# Tuning a minibinder against a KfrA domain

The target is a KfrA N-terminal DNA-binding domain-containing protein from Candidatus Competibacteraceae.

Target sequence: MATHRSHDTGLAPDVAFQLALGVLEASEDLVAHRRPITPHALARQLRARPSGVRPTVPQIQDALAQVQRWRDQLLTRDLLRHRRQLVALCAHIEAEQQRLSEDWVYLTRMLRETDALLHHSLTTPSGPEPLAARATTGDPSALQ

Starting binder, 74 residues: SAEFIRRQFYAVFRLLASSGDEEYLQAAKSIEARFERAVEESEEDGDDDDDEEELRALLRDLFRLFFDYLNEDP

The predicted pose of the binder on its target:
Amino acid sequence: MATHRSHDTGLAPDVAFQLALGVLEASEDLVAHRRPITPHALARQLRARPSGVRPTVPQIQDALAQVQRWRDQLLTRDLLRHRRQLVALCAHIEAEQQRLSEDWVYLTRMLRETDALLHHSLTTPSGPEPLAARATTGDPSALQ
Amino acid sequence: SAEFIRRQFYAVFRLLASSGDEEYLQAAKSIEARFERAVEESEEDGDDDDDEEELRALLRDLFRLFFDYLNEDP
């Protein structure tokens, strides 16, 4: 549990940590009752707890700052995870767009080749055309 | 007081749960199951120092999990 040096609170790290836990719990209670989170309100809440702790205003302010640092770290990690998820989704969508584009090129070529065969069939003089239909090798590109 | 420790436990639990990390949430739920069993046992025996120390140890385990999450490389 190596931590930052406690520099102006006068509290041992173990005690400062316990105060931060108390402030975290008390702040949630204040929010649940639609009360502002202020050092004065927190001091009142902490006095009401069974522990009977009576921290100074600077000690409460430092504890509240620590709670906010925990919340900021959580938000940062959540945003980084969300960013990774969005990047992966965008990459997937780009891959699908590329595949659809390739399918479109293939289908439009097939359509063009079909139209050419249809044009030839409609403009060829009347009469049986079994060799024209069977003379193709079965390779559609060969009919171009 | 088991009830006060329980309120602190769930304050930390909700903080970790808000992270959205499924693996850490499952680990936190495992600790919660042990914590609730210890609370039930404490209610049967009354609040003695040994029961409260067990609850505090589980609270520390939960916060260690939280600390590990915060320090994990993203």

All structures and binding changes here are computed predictions, not laboratory observations.

## Step 1: A11G, D21R, E72Q

Binder Ala11 packs against target Leu24 and Glu25, Asp21 grazes target Arg81, and Glu72 forms a salt bridge with target Arg77. How do these substitutions fare?

Prediction: They are strongly disfavored, and no reliable pose emerges. Glycine may weaken the first helix, while the other changes remove negative charge near target arginines.

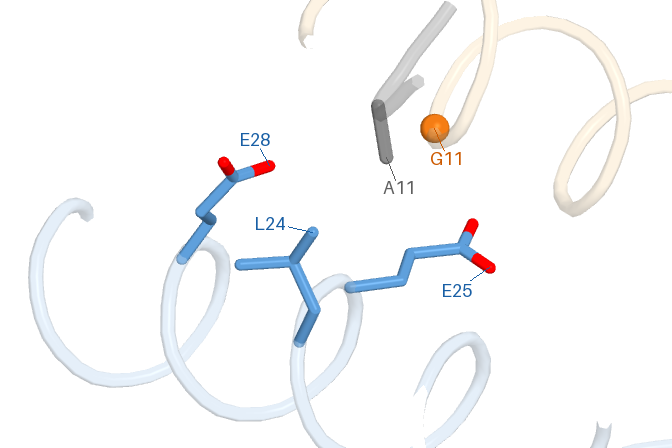
A11G beside target Leu24, Glu25 and Glu28, with the old side chain gray, the new orange and target residues blue. Each close-up shows one of several predicted models, with close polar atoms joined by dashes; some don't hold up in repeat predictions, and the text doesn't count them.

## Step 2: A11V, S19V, F63M

Besides Ala11, this changes binder Ser19, with its backbone hydrogen bond to target Arg81, and Phe63, which rests on target Phe17, Leu21 and Trp70. What happens?

Prediction: The variant ranks far worse, with no dependable pose. Branched valine may fit poorly where alanine sat.

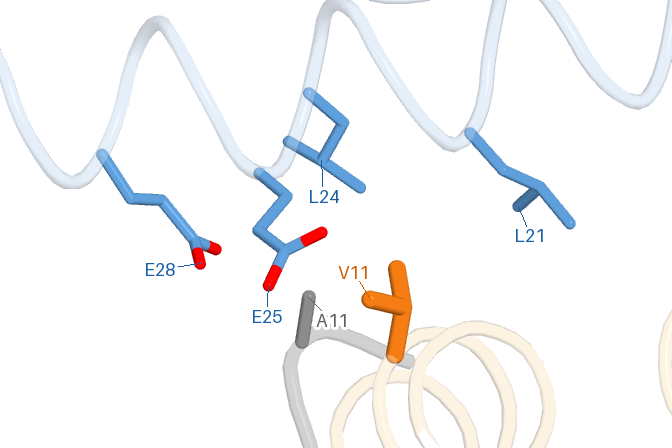
A11V with target Leu21, Leu24, Glu25 and Glu28.

## Step 3: R7E, E72S

Binder Arg7 forms salt bridges with target Glu25 and Asp29, though it lies near target Arg49. Glu72 pairs with target Arg77. What does rearranging these charges do?

Prediction: Computed affinity decreases sharply and the placement becomes uncertain. Glu7 would probably repel the acids that arginine attracted.

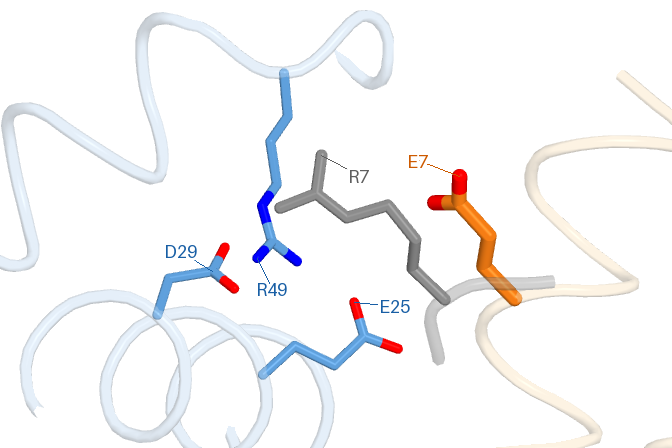
R7E with target Glu25, Asp29 and Arg49.

## Step 4: R7M, V12L, L70Q

Along with Arg7, this replaces binder Val12, which brushes target Leu21 and Leu24, and Leu70, which lies against target Gln73 and Leu74. Help or harm?

Prediction: The set is expected to hurt greatly, leaving no trustworthy pose. Methionine cannot keep arginine's polar interactions, and glutamine may suit the leucine contact poorly.

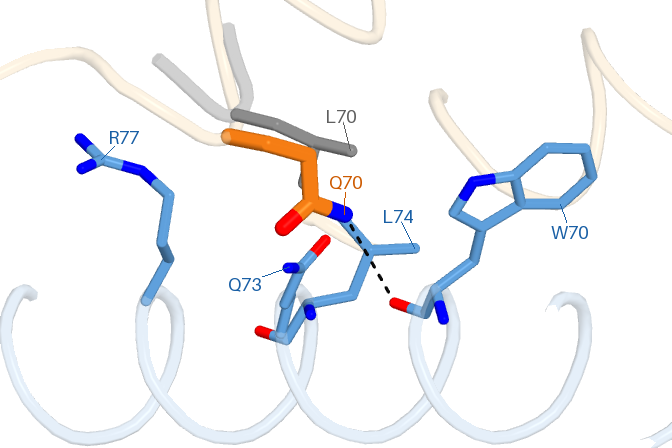
L70Q with target Trp70, Gln73, Leu74 and Arg77.

## Step 5: F4W, R7E, G20D

Binder Phe4 leans on target Arg49 and Pro50, Arg7 pairs with target acids, and Gly20 skims target Arg81. How does this combination rank?

Prediction: Far worse, without a settled pose. The charge reversal at position 7 is again a suspect, though not isolated.

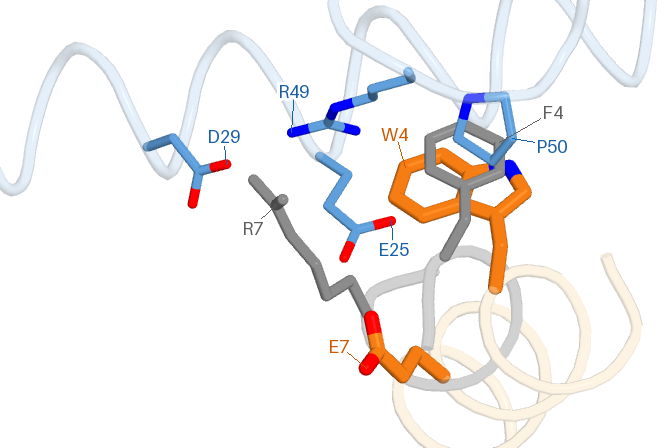
F4W and R7E with target Glu25, Asp29, Arg49 and Pro50.

## Step 6: R7Y, P74W

Aromatics replace binder Arg7, the partner of target Glu25, and the terminal Pro74, which touches target Leu80. What do the rings bring?

Prediction: They are predicted to destabilize the complex greatly. No clear pose shows why, but either could be too bulky.

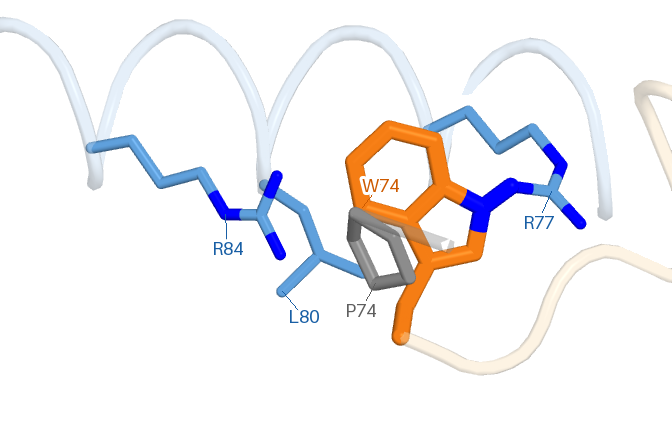
P74W with target Arg77, Leu80 and Arg84.

## Step 7: F4L, S19R, F66A

Binder Phe4 contacts target Arg49 and Pro50, Ser19 bonds to target Arg81, and Phe66 covers target Trp70 and Leu74. What follows from changing them?

Prediction: The calculation strongly disfavors this and gives no reliable pose. Alanine probably leaves a hydrophobic gap, and Arg19 brings positive charge near target Arg81.

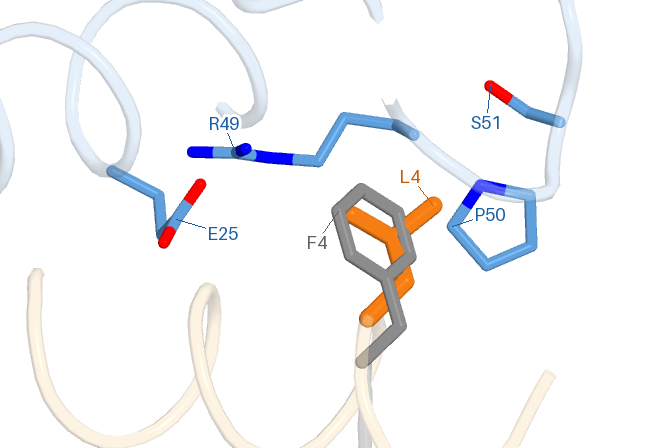
F4L, overlaid on the earlier design's pose, with target Glu25, Arg49, Pro50 and Ser51.

## Step 8: F4L, F63Y

F4L now accompanies a hydroxyl added to binder Phe63, the ring against target Phe17, Leu21 and Trp70. Does predicted affinity rise or fall?

Prediction: It decreases, and the pose is uncertain. Burying a hydroxyl may be costly, although F4L could also be responsible.

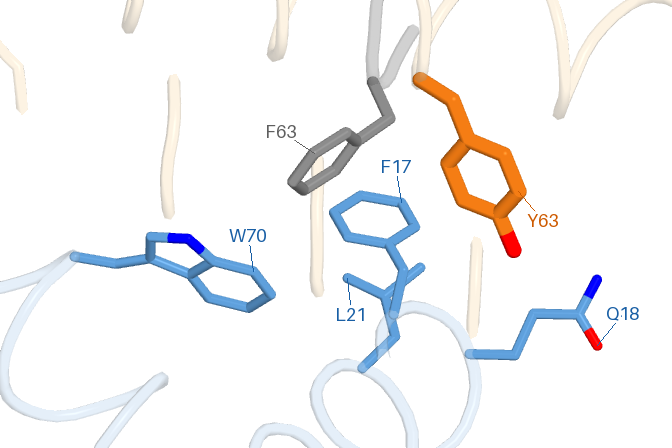
F63Y with target Phe17, Gln18, Leu21 and Trp70.

## Step 9: R7Y, Q8E, S18A

Binder Arg7 pairs with target Glu25 and Asp29, Gln8 lies on target Leu21, and Ser18 grazes target Leu74. What is the effect?

Prediction: The variant ranks much worse and cannot be placed confidently. Losing a positive charge and adding a negative one plausibly disagrees with this acidic stretch of the target.

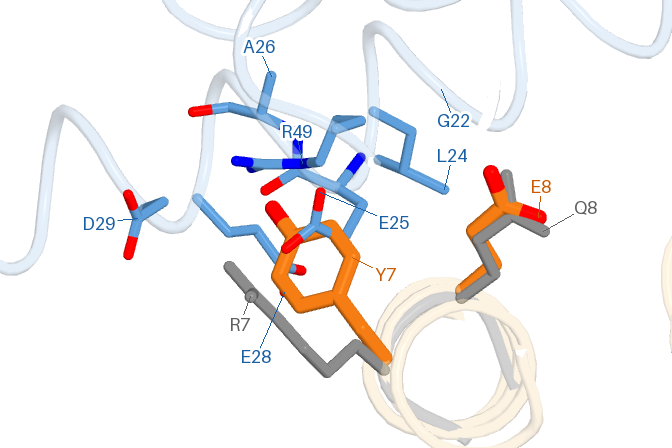
Q8E and R7Y, overlaid on the earlier design's pose, with target Leu24, Glu25, Glu28, Asp29 and Arg49.

## Step 10: R56Q, D73P

Binder Arg56 has no lasting target contact, and Asp73 only brushes target Arg77. Do such peripheral positions matter?

Prediction: The pair ranks better, and this variant becomes the current lead. Gln56 grazes target Gln18, and Pro73 still just reaches Arg77. These contacts do not explain the gain, though proline may stiffen the tail.

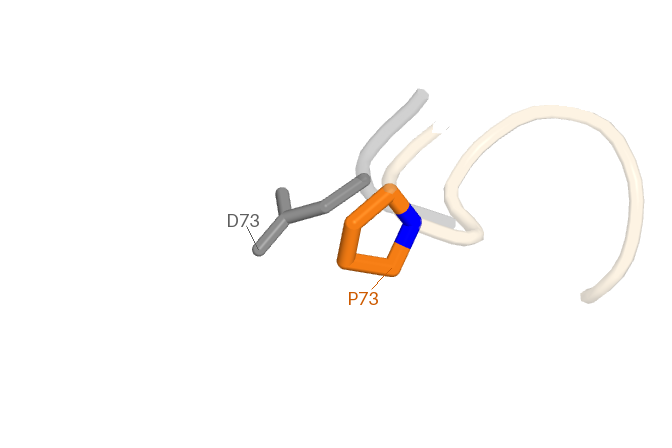
D73P, with no target residue close enough to draw.

## Step 11: A11I, F63M

In the current lead, binder Ala11 meets target Leu24 and Glu25, while Phe63 meets target Phe17, Leu21 and Trp70. How do isoleucine and methionine compare?

Prediction: They are expected to hurt. Ile11 packs on target Leu21 and Glu25, and Met63 retains only Phe17. Binder Val12 gains target Leu21, but Phe4 loses target Arg49. The larger residue 11 may shift the helix.

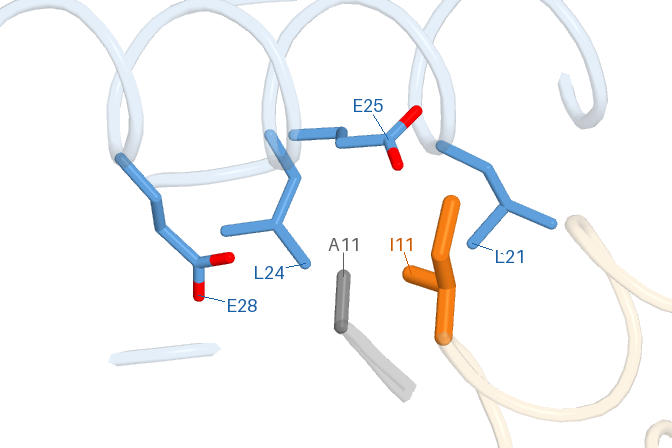
A11I with target Leu21, Leu24, Glu25 and Glu28.

## Step 12: R14N, Y69W

Binder Arg14 forms a salt bridge with target Glu28. Tyr69 packs on target Leu74 and Arg77 and hydrogen-bonds to Arg81. What do the replacements do?

Prediction: Modelled affinity decreases steeply, with no dependable pose. Asparagine lacks the charge and tryptophan the hydroxyl, so both polar links are probably lost.

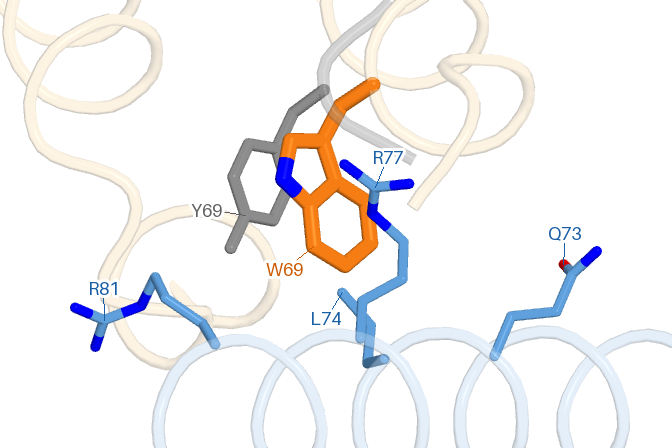
Y69W with target Gln73, Leu74, Arg77 and Arg81.

## Step 13: R7H, V12L, F63M

Binder Arg7 pairs with target Glu25, Val12 lightly touches target Leu21 and Leu24, and Phe63 sits on target Phe17, Leu21 and Trp70. How does this trio fare?

Prediction: It is favored by the calculation, and all three substitutions join the current lead. His7 hydrogen-bonds to target Glu25, Leu12 packs on Phe17 and Leu21, and Met63 keeps Phe17. Binder Gln8 gains a hydrogen bond to the backbone of target Gln18, and Leu15 reaches target Trp70, while Ala11 loses its packing.

Leucine may fill space that methionine vacates. V12L and F63M each appeared separately in disfavored variants, so context seems to matter.

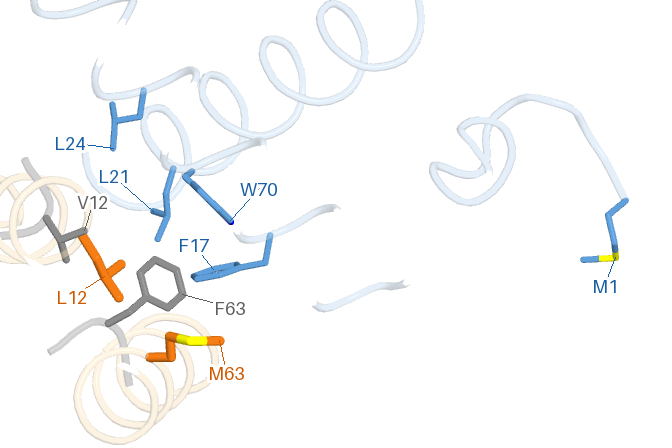
F63M and V12L with target Phe17, Leu21, Leu24 and Trp70.

## Step 14: L15S, S19E, F66L

Binder Leu15 nestles among target Leu24, Trp70 and Leu74, Phe66 also meets Trp70, and Ser19 bonds to target Arg81. What is the result?

Prediction: The changes are predicted to destabilize the complex severely, leaving no credible pose. Shrinking Leu15 and Phe66 probably hollows out the hydrophobic center.

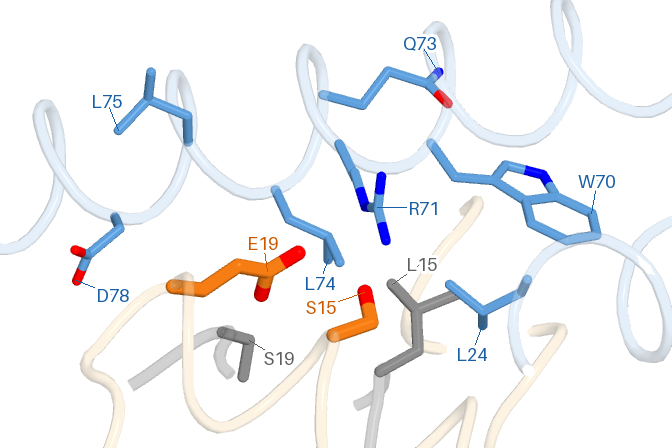
L15S and S19E, overlaid on the earlier design's pose, with target Leu24, Trp70, Leu74 and Asp78.

## Step 15: L12F, L70I

Binder Leu12 packs on target Phe17 and Leu21. Leu70 touches target Gln73 and makes a backbone hydrogen bond with Arg77. What do other hydrophobic shapes do?

Prediction: They rank worse. Phe12 trades Phe17 for target Trp70, and Ile70 keeps Gln73 but loses the bond. Binder Ser19 also loses target Arg81, and Pro74 leaves target Leu80, suggesting a slightly displaced binder.

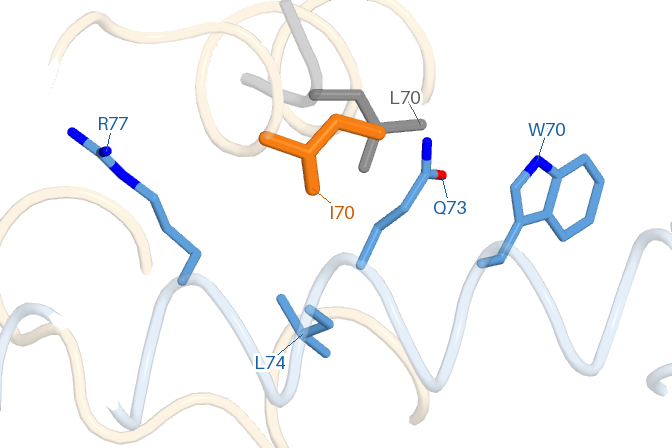
L70I with target Trp70, Gln73, Leu74 and Arg77.

## Step 16: G20D, E72S

Binder Gly20 has a backbone hydrogen bond to target Arg81, and Glu72 a salt bridge with target Arg77. What comes of moving the negative charge between loops?

Prediction: Computed affinity increases, and both substitutions are kept. Asp20 forms a salt bridge with Arg81 and a backbone hydrogen bond to target Asp78, despite their like charges. Ser72 hydrogen-bonds to Arg77, and binder Ser19 switches from Arg81 to Asp78.

This polar network may outweigh the lost salt bridge. Both substitutions earlier accompanied R7E, which may have masked any benefit.

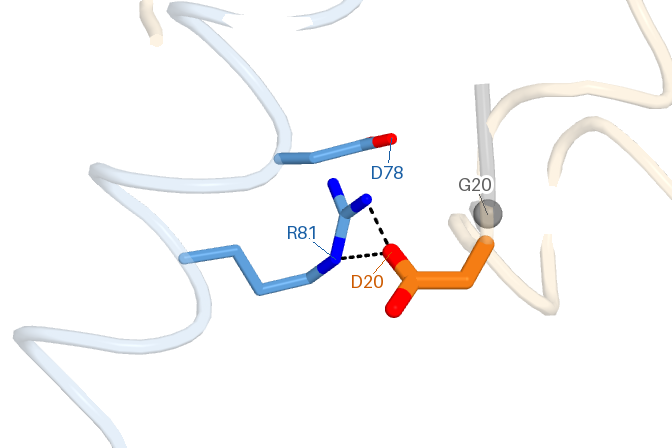
G20D with target Asp78 and Arg81.

## The resulting design

The best design carries R7H, V12L, G20D, R56Q, F63M, E72S and D73P. It ranks far better than the start, with a confidently predicted interface.

Final sequence: SAEFIRHQFYALFRLLASSDDEEYLQAAKSIEARFERAVEESEEDGDDDDDEEELQALLRDLMRLFFDYLNSPP

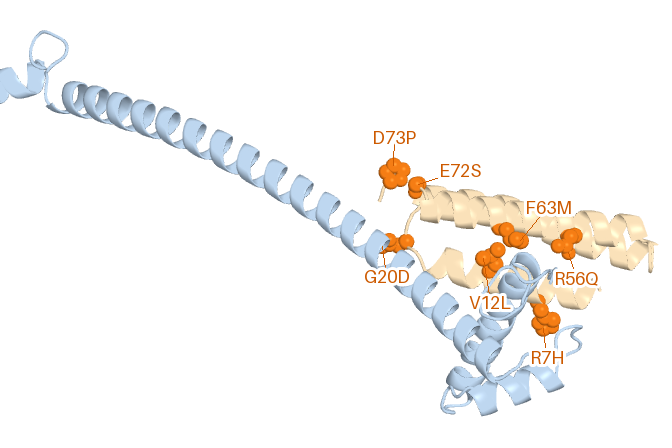
The final complex, with the target pale blue, the binder pale orange and substituted side chains as orange spheres.

## What this target wants

The predictions favor hydrophobic cover for target Phe17, Leu21, Leu24, Trp70 and Leu74, supplied by binder Leu12, Leu15, Met63, Phe66, Phe67, Tyr69 and Leu70. Binder Phe4 and Gln8 rest on target Gln18.

Around this center, they favor complementary polar groups. Binder His7 hydrogen-bonds to target Glu25, and Arg14 pairs with target Glu28. Binder Asp20, Asp21 and Tyr69 engage target Arg81, Ser19 meets target Asp78, and the Ser72–Pro73–Pro74 tail follows target Arg77, Leu80 and Arg84.

They argue against acidic or large aromatic residues at binder position 7, replacing Ala11, and shrinking Leu15 or Phe66. Because every step combines substitutions, these preferences for individual positions remain inferences.